# Designing a minibinder against a rhodanese domain-containing protein

Target sequence: MTSSSAPVVVHPPGNDGGRRVQVDGEVLGVAYGVADLVEFLRRAGLEDAEQAVAADGGFIEWRGEGPGEWIA

Starting binder: SEAERRRRERRRQLRRLRRIARRYGSRYDRHFRLVRRYILGFDYEGITEAQAELLEAMFLSARILAAAGKPEEVLERVFERRVRQIEAQ

In silico complex, binder last:
Amino acid sequence: MTSSSAPVVVHPPGNDGGRRVQVDGEVLGVAYGVADLVEFLRRAGLEDAEQAVAADGGFIEWRGEGPGEWIA
Amino acid sequence: SEAERRRRERRRQLRRLRRIARRYGSRYDRHFRLVRRYILGFDYEGITEAQAELLEAMFLSARILAAAGKPEEVLERVFERRVRQIEAQ
């Protein structure tokens, strides 16, 4: 079964508006906005994490809603 | 020509991958043997663009998981899966 090549997967928002974030199938935690996701990536040492998330050049797979939609 | 464009693109991707591989080896020694075992031994000169994309994804995943404090067992599982994907290309 072919899986996405994107290393980061952001799931649809849950009941509280949080989105589960996985990296290659491993759950990192729940993000309640783009800022939380940027912080996950910044702690990993990703330079220009804010720009990388905004550009979304294929390293993040947004399931359900895109980066602007954090409402369940 | 198209062949020249492909060669330039491959060279650019190889330089990027080598920079990333050296960065991991120098900054995250706890995980260095894992990175070295599974991915630094590739012949980057002979990989395809699809393989290079998967390798870049592997490096990024490894950085994120290591920063999140995941144990080496988790990283090993991820690396094994990614290597299979790369080899299937």
């Amino acid at each position: 079964m072919t899986s996405s090549s994107a290393p980061v997967v952001v799931h649809p928002p849950g009941n509280d508006g949080g989105r589960r974030v996985q990296v290659d199938g491993e759950v990192l935690g729940v993000a309640y906005g783009v800022a939380d996701l940027v912080e996950f990536l910044r702690r990993a040492g990703l330079e220009d994490a804010e720009q990388a998330v905004a550009a979304d050049g294929g390293f993040i797979e947004w399931r359900g809603e895109g980066p602007g939609e954090w409402i369940a | 020509s198209e062949a020249e464009r492909r060669r330039r693109e491959r060279r650019r991707q190889l330089r990027r991958l080598r920079r990333i591989a050296r960065r991991y080896g120098s900054r995250y020694d706890r995980h260095f043997r894992l990175v070295r075992r599974y991915i630094l031994g590739f012949d980057y000169e002979g990989i395809t663009e699809a393989q290079a994309e998967l390798l870049e994804a592997m490096f990024l995943s490894a950085r994120i998981l290591a920063a999140a404090g995941k144990p080496e067992e988790v990283l090993e599982r991820v690396f094994e899966r990614r290597v299979r994907q790369i080899e299937a290309q």

All structures here are computed rather than measured, so read every effect on binding as a prediction.

## The face of binder helix 3

With L54H and I64M, would the binder hold the target more firmly?

Prediction: Yes, more firmly. Binder H54 rests against target S5, which leucine only grazed. M64 keeps isoleucine's contacts with target V23, L41 and A44, trading L28 for V8 and F40. Flexible methionine plausibly suits this hydrophobic hollow, though either change could be responsible. Binder R63 also gains a hydrogen bond to target A44's backbone, while binder S61 loses its packing against target D24. This variant becomes the parent.

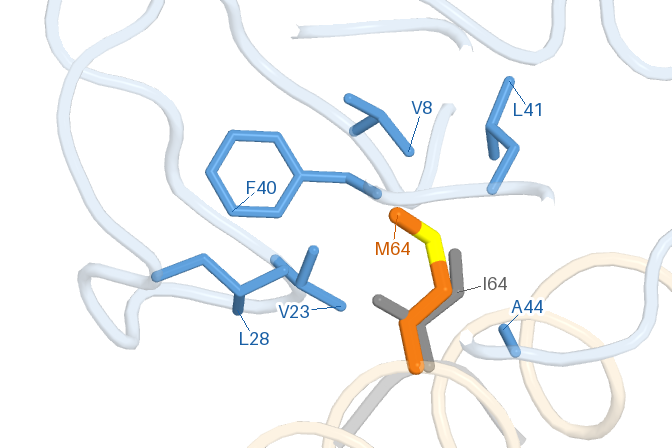
I64M among target V8, V23, L28, F40, L41 and A44, with the old side chain gray, the new one orange and the target blue. In every panel, a dashed line is a polar contact in that particular model; the text counts only contacts that most of the models share.

Does a variant with A57V and L60F bind better or worse than the parent?

Prediction: Worse; binding drops. Binder position 57 still touches target P7, and F60 extends beyond target F59 to L41 and L46. However, binder R82 loses its hydrogen bond to target S5's backbone, so the added bulk may shift the fit. The parent stays.

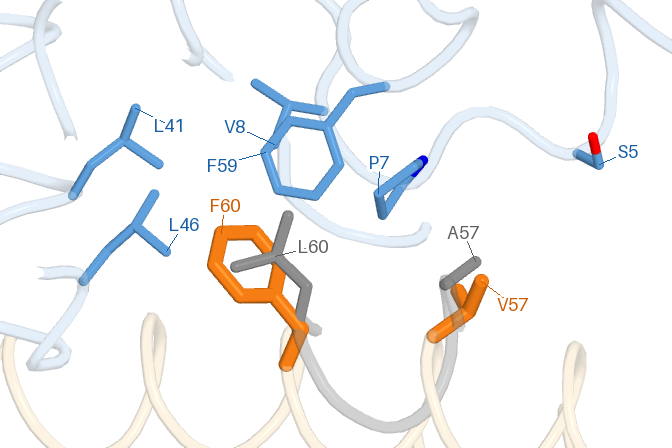
L60F and A57V with target P7, L41, L46 and F59.

## The edges of the interface

H54Q with K70F: gain, loss, or wash?

Prediction: A large loss, with no reliable placement on the target. In the parent, binder H54 meets target S5, and the loop residue K70 hydrogen-bonds to target V27's backbone. Phenylalanine's side chain cannot make that bond, which may be part of the cost.

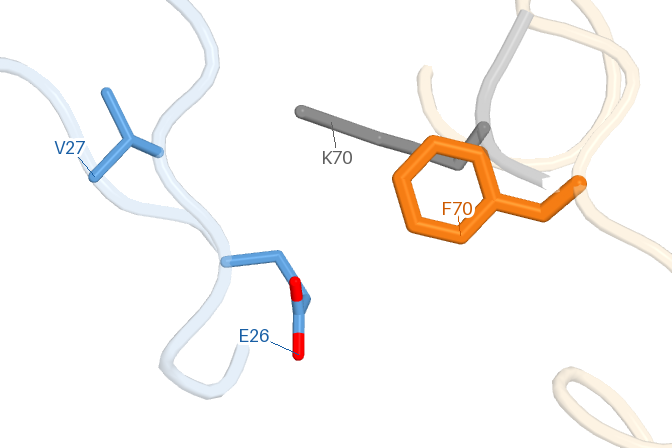
K70F, laid onto the parent's pose, near target E26 and V27.

After Y28R and A57L, does the binder attach better?

Prediction: No, far less well. Binder Y28, on helix 2, brushes target A44 and G45, whereas arginine finds no lasting contact. Binder L57 adds target F59 to alanine's contact with P7, so a longer reach is not enough to help this pair.

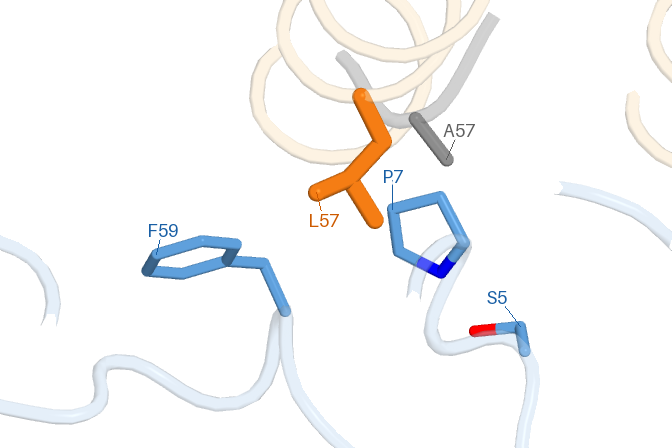
A57L beside target S5, P7 and F59.

Does binding get worse or better with A57V and A67I?

Prediction: Much worse, most likely. The parent's alanines lie against the target, 57 at P7 and 67 at R43 and A44. Branched replacements may prop helix 3 away from the surface, although the modelled complex is too uncertain to show this.

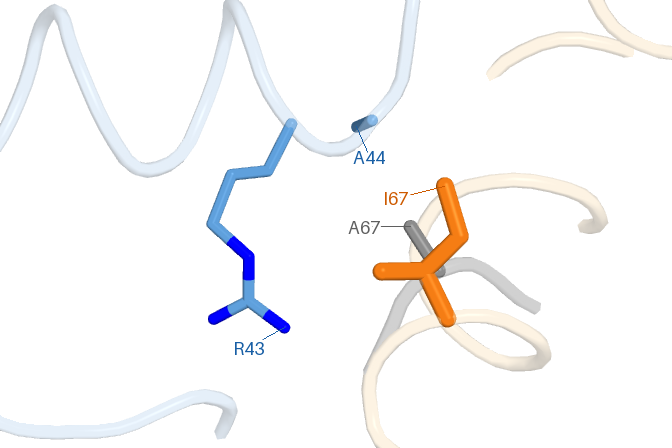
A67I next to target R43 and A44.

## Binder helix 2

Would H31F and F32Y give the binder a firmer grip?

Prediction: Yes, a firmer one. Neither binder position touches the target consistently, before or after, so contacts do not explain the gain. The new rings might alter packing within the binder. Both changes carry forward into the parent.

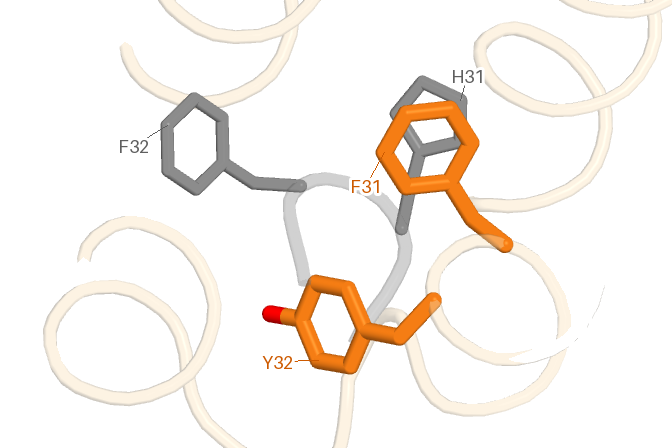
H31F and F32Y, with no target residue close enough to draw.

## The hydrophobic center and its polar rim

Is a variant with M64F and A68L a better or worse binder?

Prediction: Far worse, and it has no convincing docked position. In the current parent, binder M64 nestles among target V8, V23, L28, F40, L41 and A44, while binder A68 touches target L28. A rigid ring and a larger neighbor may overfill that space.

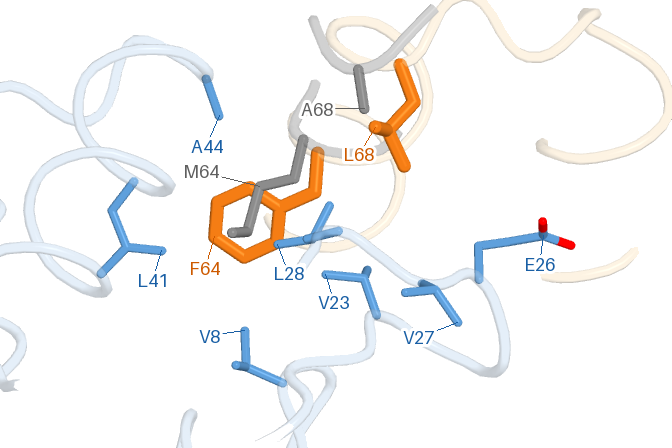
M64F and A68L among target V8, V23, L28, L41 and A44.

Do L65Y and Q85Y add up to a gain, a loss, or a wash?

Prediction: A heavy loss, leaving the binding geometry unresolved. Binder L65 sits against target V23 and E26, where tyrosine may fit poorly. Binder Q85, on helix 4, has no regular target contact to lose, but its replacement could still matter.

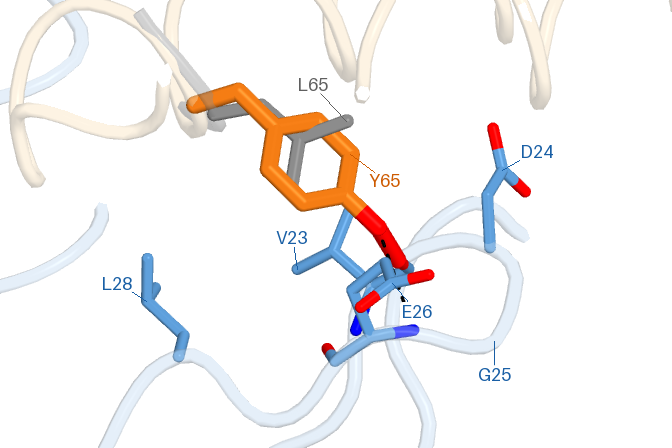
L65Y near target V23, D24, E26 and L28.

Does the binder attach better once it carries L60M and R82V?

Prediction: No, much less well, and no dependable pose emerges. The parent's L60 leans on target F59, and its R82 forms a salt bridge with target D24. Methionine remains hydrophobic, but valine cannot supply the positive charge that pairs with aspartate.

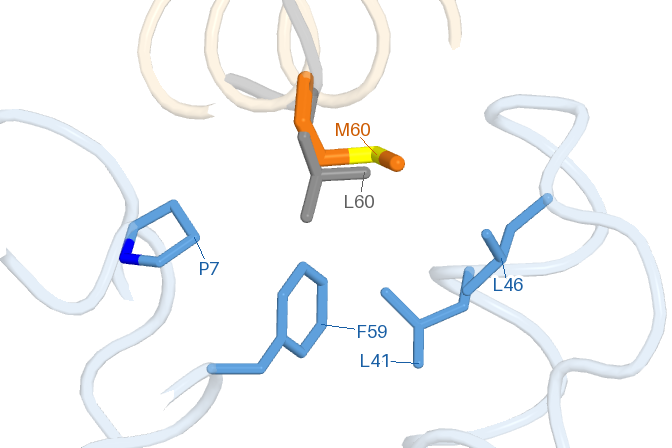
L60M among target P7, L41, L46 and F59.

Which way does binding move with L60M and A67G?

Prediction: Sharply down, most likely, with the binder's placement uncertain. Alongside the swap facing target F59, glycine removes the methyl group that binder A67 sets against target R43 and A44. Glycine also tends to loosen helices, so helix 3 may suffer.

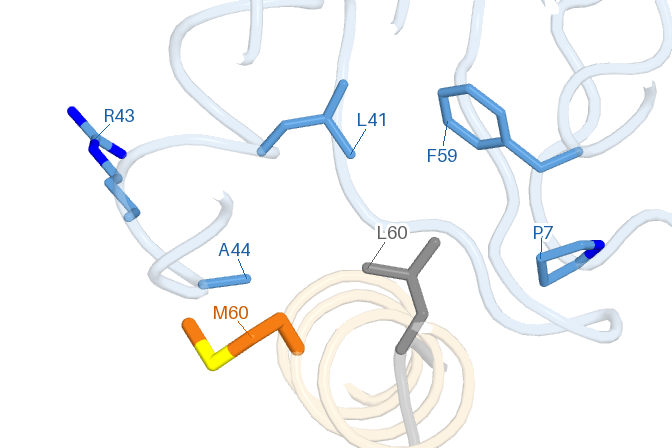
L60M, laid onto the parent's pose, near target P7, L41 and F59.

With S61D and R81H, would the target be held more tightly?

Prediction: No, far less tightly. Binder S61 hydrogen-bonds to target D24 in the parent, and binder R81 just reaches the same residue. The variant brings in a negative charge and largely removes a positive one. Repulsion is a reasonable guess, with no trustworthy complex to confirm it.

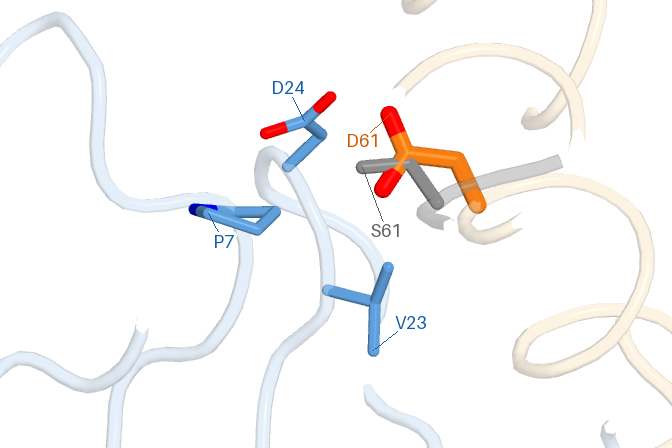
S61D, laid onto the parent's pose, beside target P7, V23 and D24.

Should we expect better or worse binding from A57N and L65M?

Prediction: Much worse. Binder N57 keeps the contact with target P7 and adds a hydrogen bond to target S5's backbone. Binder M65 meets target V23 and E26, as leucine does. These contacts leave the drop unexplained.

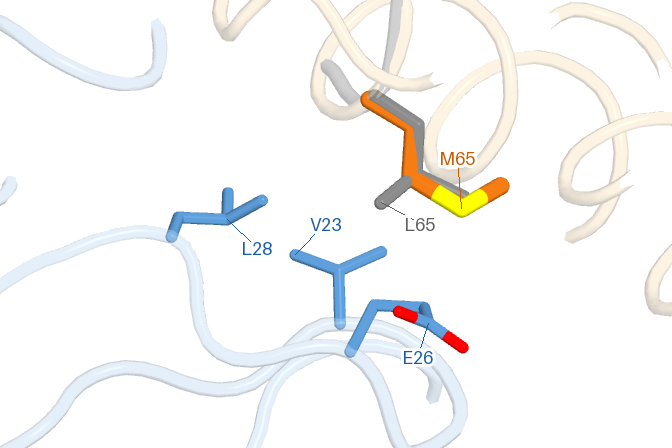
L65M against target V23, E26 and L28.

## Around target P7 and F59

Is A57L plus L60M a gain, a loss, or a wash?

Prediction: A large loss. Binder L57 still touches target P7, and M60 reaches target L46 as well as F59. No contact visibly disappears, but every replacement of binder A57 so far is larger and belongs to a losing variant, suggesting limited room.

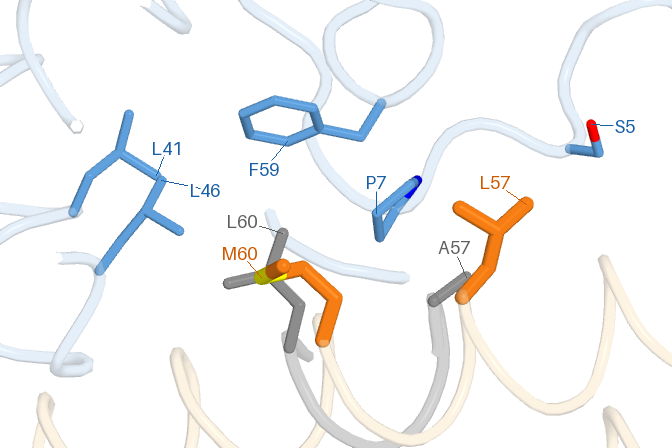
L60M and A57L with target P7, L46 and F59.

Do L60F and R82W leave the binder better attached?

Prediction: No, far less well attached, without a credible binding pose. A rigid ring replaces binder L60 at target F59, and uncharged tryptophan cannot reproduce binder R82's salt bridge to target D24. Either could contribute.

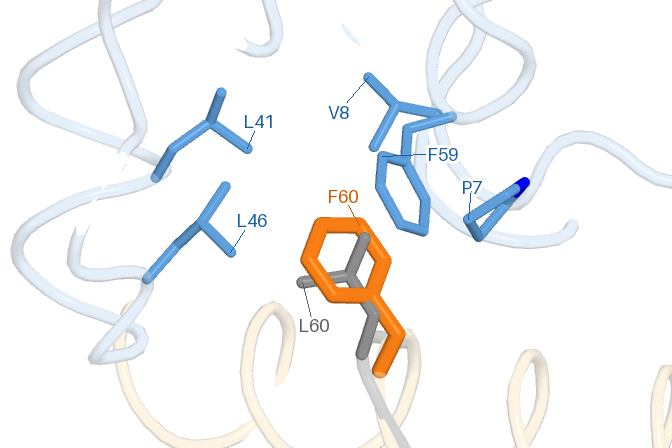
L60F among target P7, L41, L46 and F59.

## The acidic patch at target D24 and E26

Is binding likely to worsen or improve with L65I and R77Q?

Prediction: It most likely worsens a great deal. Binder I65 keeps target V23 but loses E26, and neutral Q77 gives up arginine's salt bridge to that same glutamate. Withdrawing both packing and charge pairing from target E26 probably accounts for the drop.

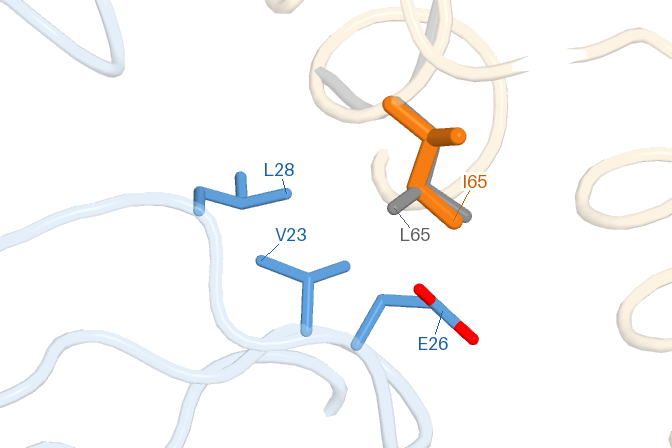
L65I near target V23, E26 and L28.

Would the binder hold on more firmly with Y24D and S61N?

Prediction: No, much less firmly, and its position becomes unreliable. The parent's Y24, on helix 1, skims target R43, while its S61 hydrogen-bonds to target D24. Asparagine can donate hydrogen bonds too, but like the aspartate tried earlier, it may be too large here.

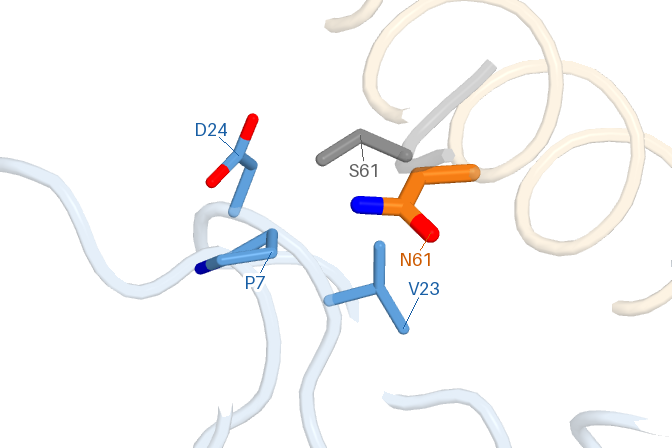
S61N, laid onto the parent's pose, beside target P7, V23 and D24.

Does the variant with L60M and R82N bind better or worse?

Prediction: Far worse. Binder M60 adds target L46 to its F59 contact, while N82 offers target D24 a hydrogen bond in place of a salt bridge. Binder R81 picks up salt bridges to target D24 and E26, but binder S61 loses its bond to D24. The rearranged network apparently does not compensate.

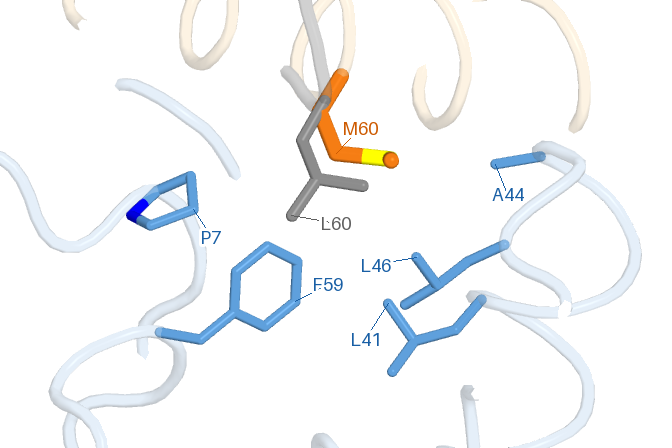
L60M among target P7, L41, L46 and F59.

What about I20L with V74T: gain, loss, or wash?

Prediction: Gain. Binder position 20, on helix 1, makes no sustained target contact in either form. Binder T74 rests on target E26 as valine does, and its hydroxyl may better suit that charged neighbor, though no new hydrogen bond appears there. Binder H54 also regains its packing on target S5. Neither change is tested alone, and both are kept.

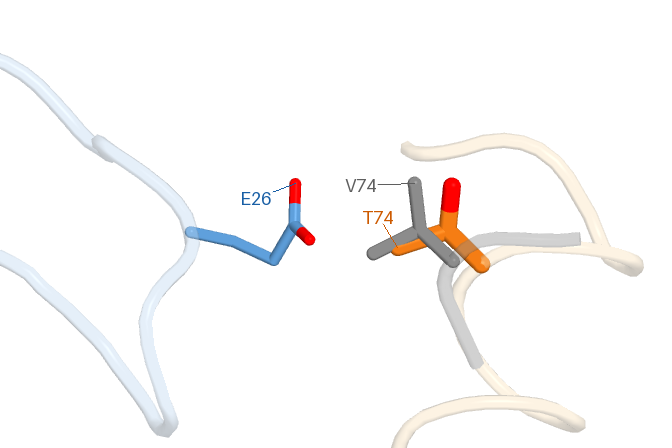
V74T beside target E26.

## The whole interface

The best design carries I20L, H31F, F32Y, L54H, I64M and V74T. It is predicted to bind far better than the starting binder, with a confidently modelled interface.

Final binder: SEAERRRRERRRQLRRLRRLARRYGSRYDRFYRLVRRYILGFDYEGITEAQAEHLEAMFLSARMLAAAGKPEETLERVFERRVRQIEAQ

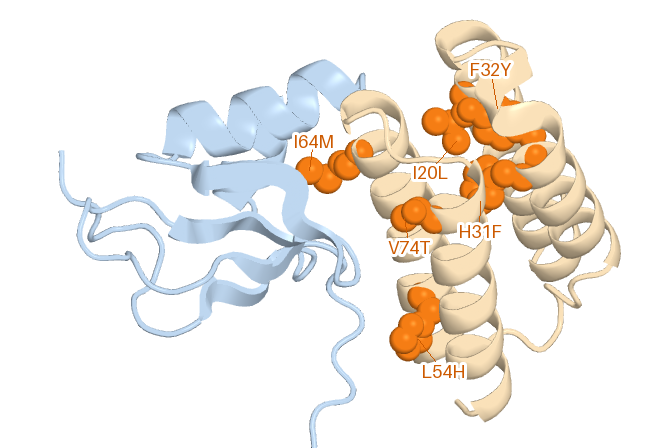
The final complex, with the target pale blue, the binder pale orange and side chains that differ from the start as orange spheres.

Because changes always come in pairs, preferences at single positions are inferences. At the center, the predictions favor a flexible hydrophobic side chain, binder M64, in the hollow formed by target V8, V23, L28, F40, L41 and A44. They favor leucines at binder 60 and 65, facing target F59 and V23, and small alanines at binder 57, 67 and 68, facing target P7, A44 and L28.

Around that center, they favor partners for the target's acids: binder R77 for E26, and R82 and a small hydrogen-bonding S61 for D24, with T74 resting on E26. Binder R63, K70, R81 and R82 supply hydrogen bonds to the target's backbone, and H54 covers target S5.

The predictions argue against enlarging the alanines, placing aromatic rings at binder 60, 64 or 65, removing the salt-bridging arginines, or adding negative charge beside target D24. Extra contacts alone are a poor guide, since several variants gain them and are still expected to bind worse.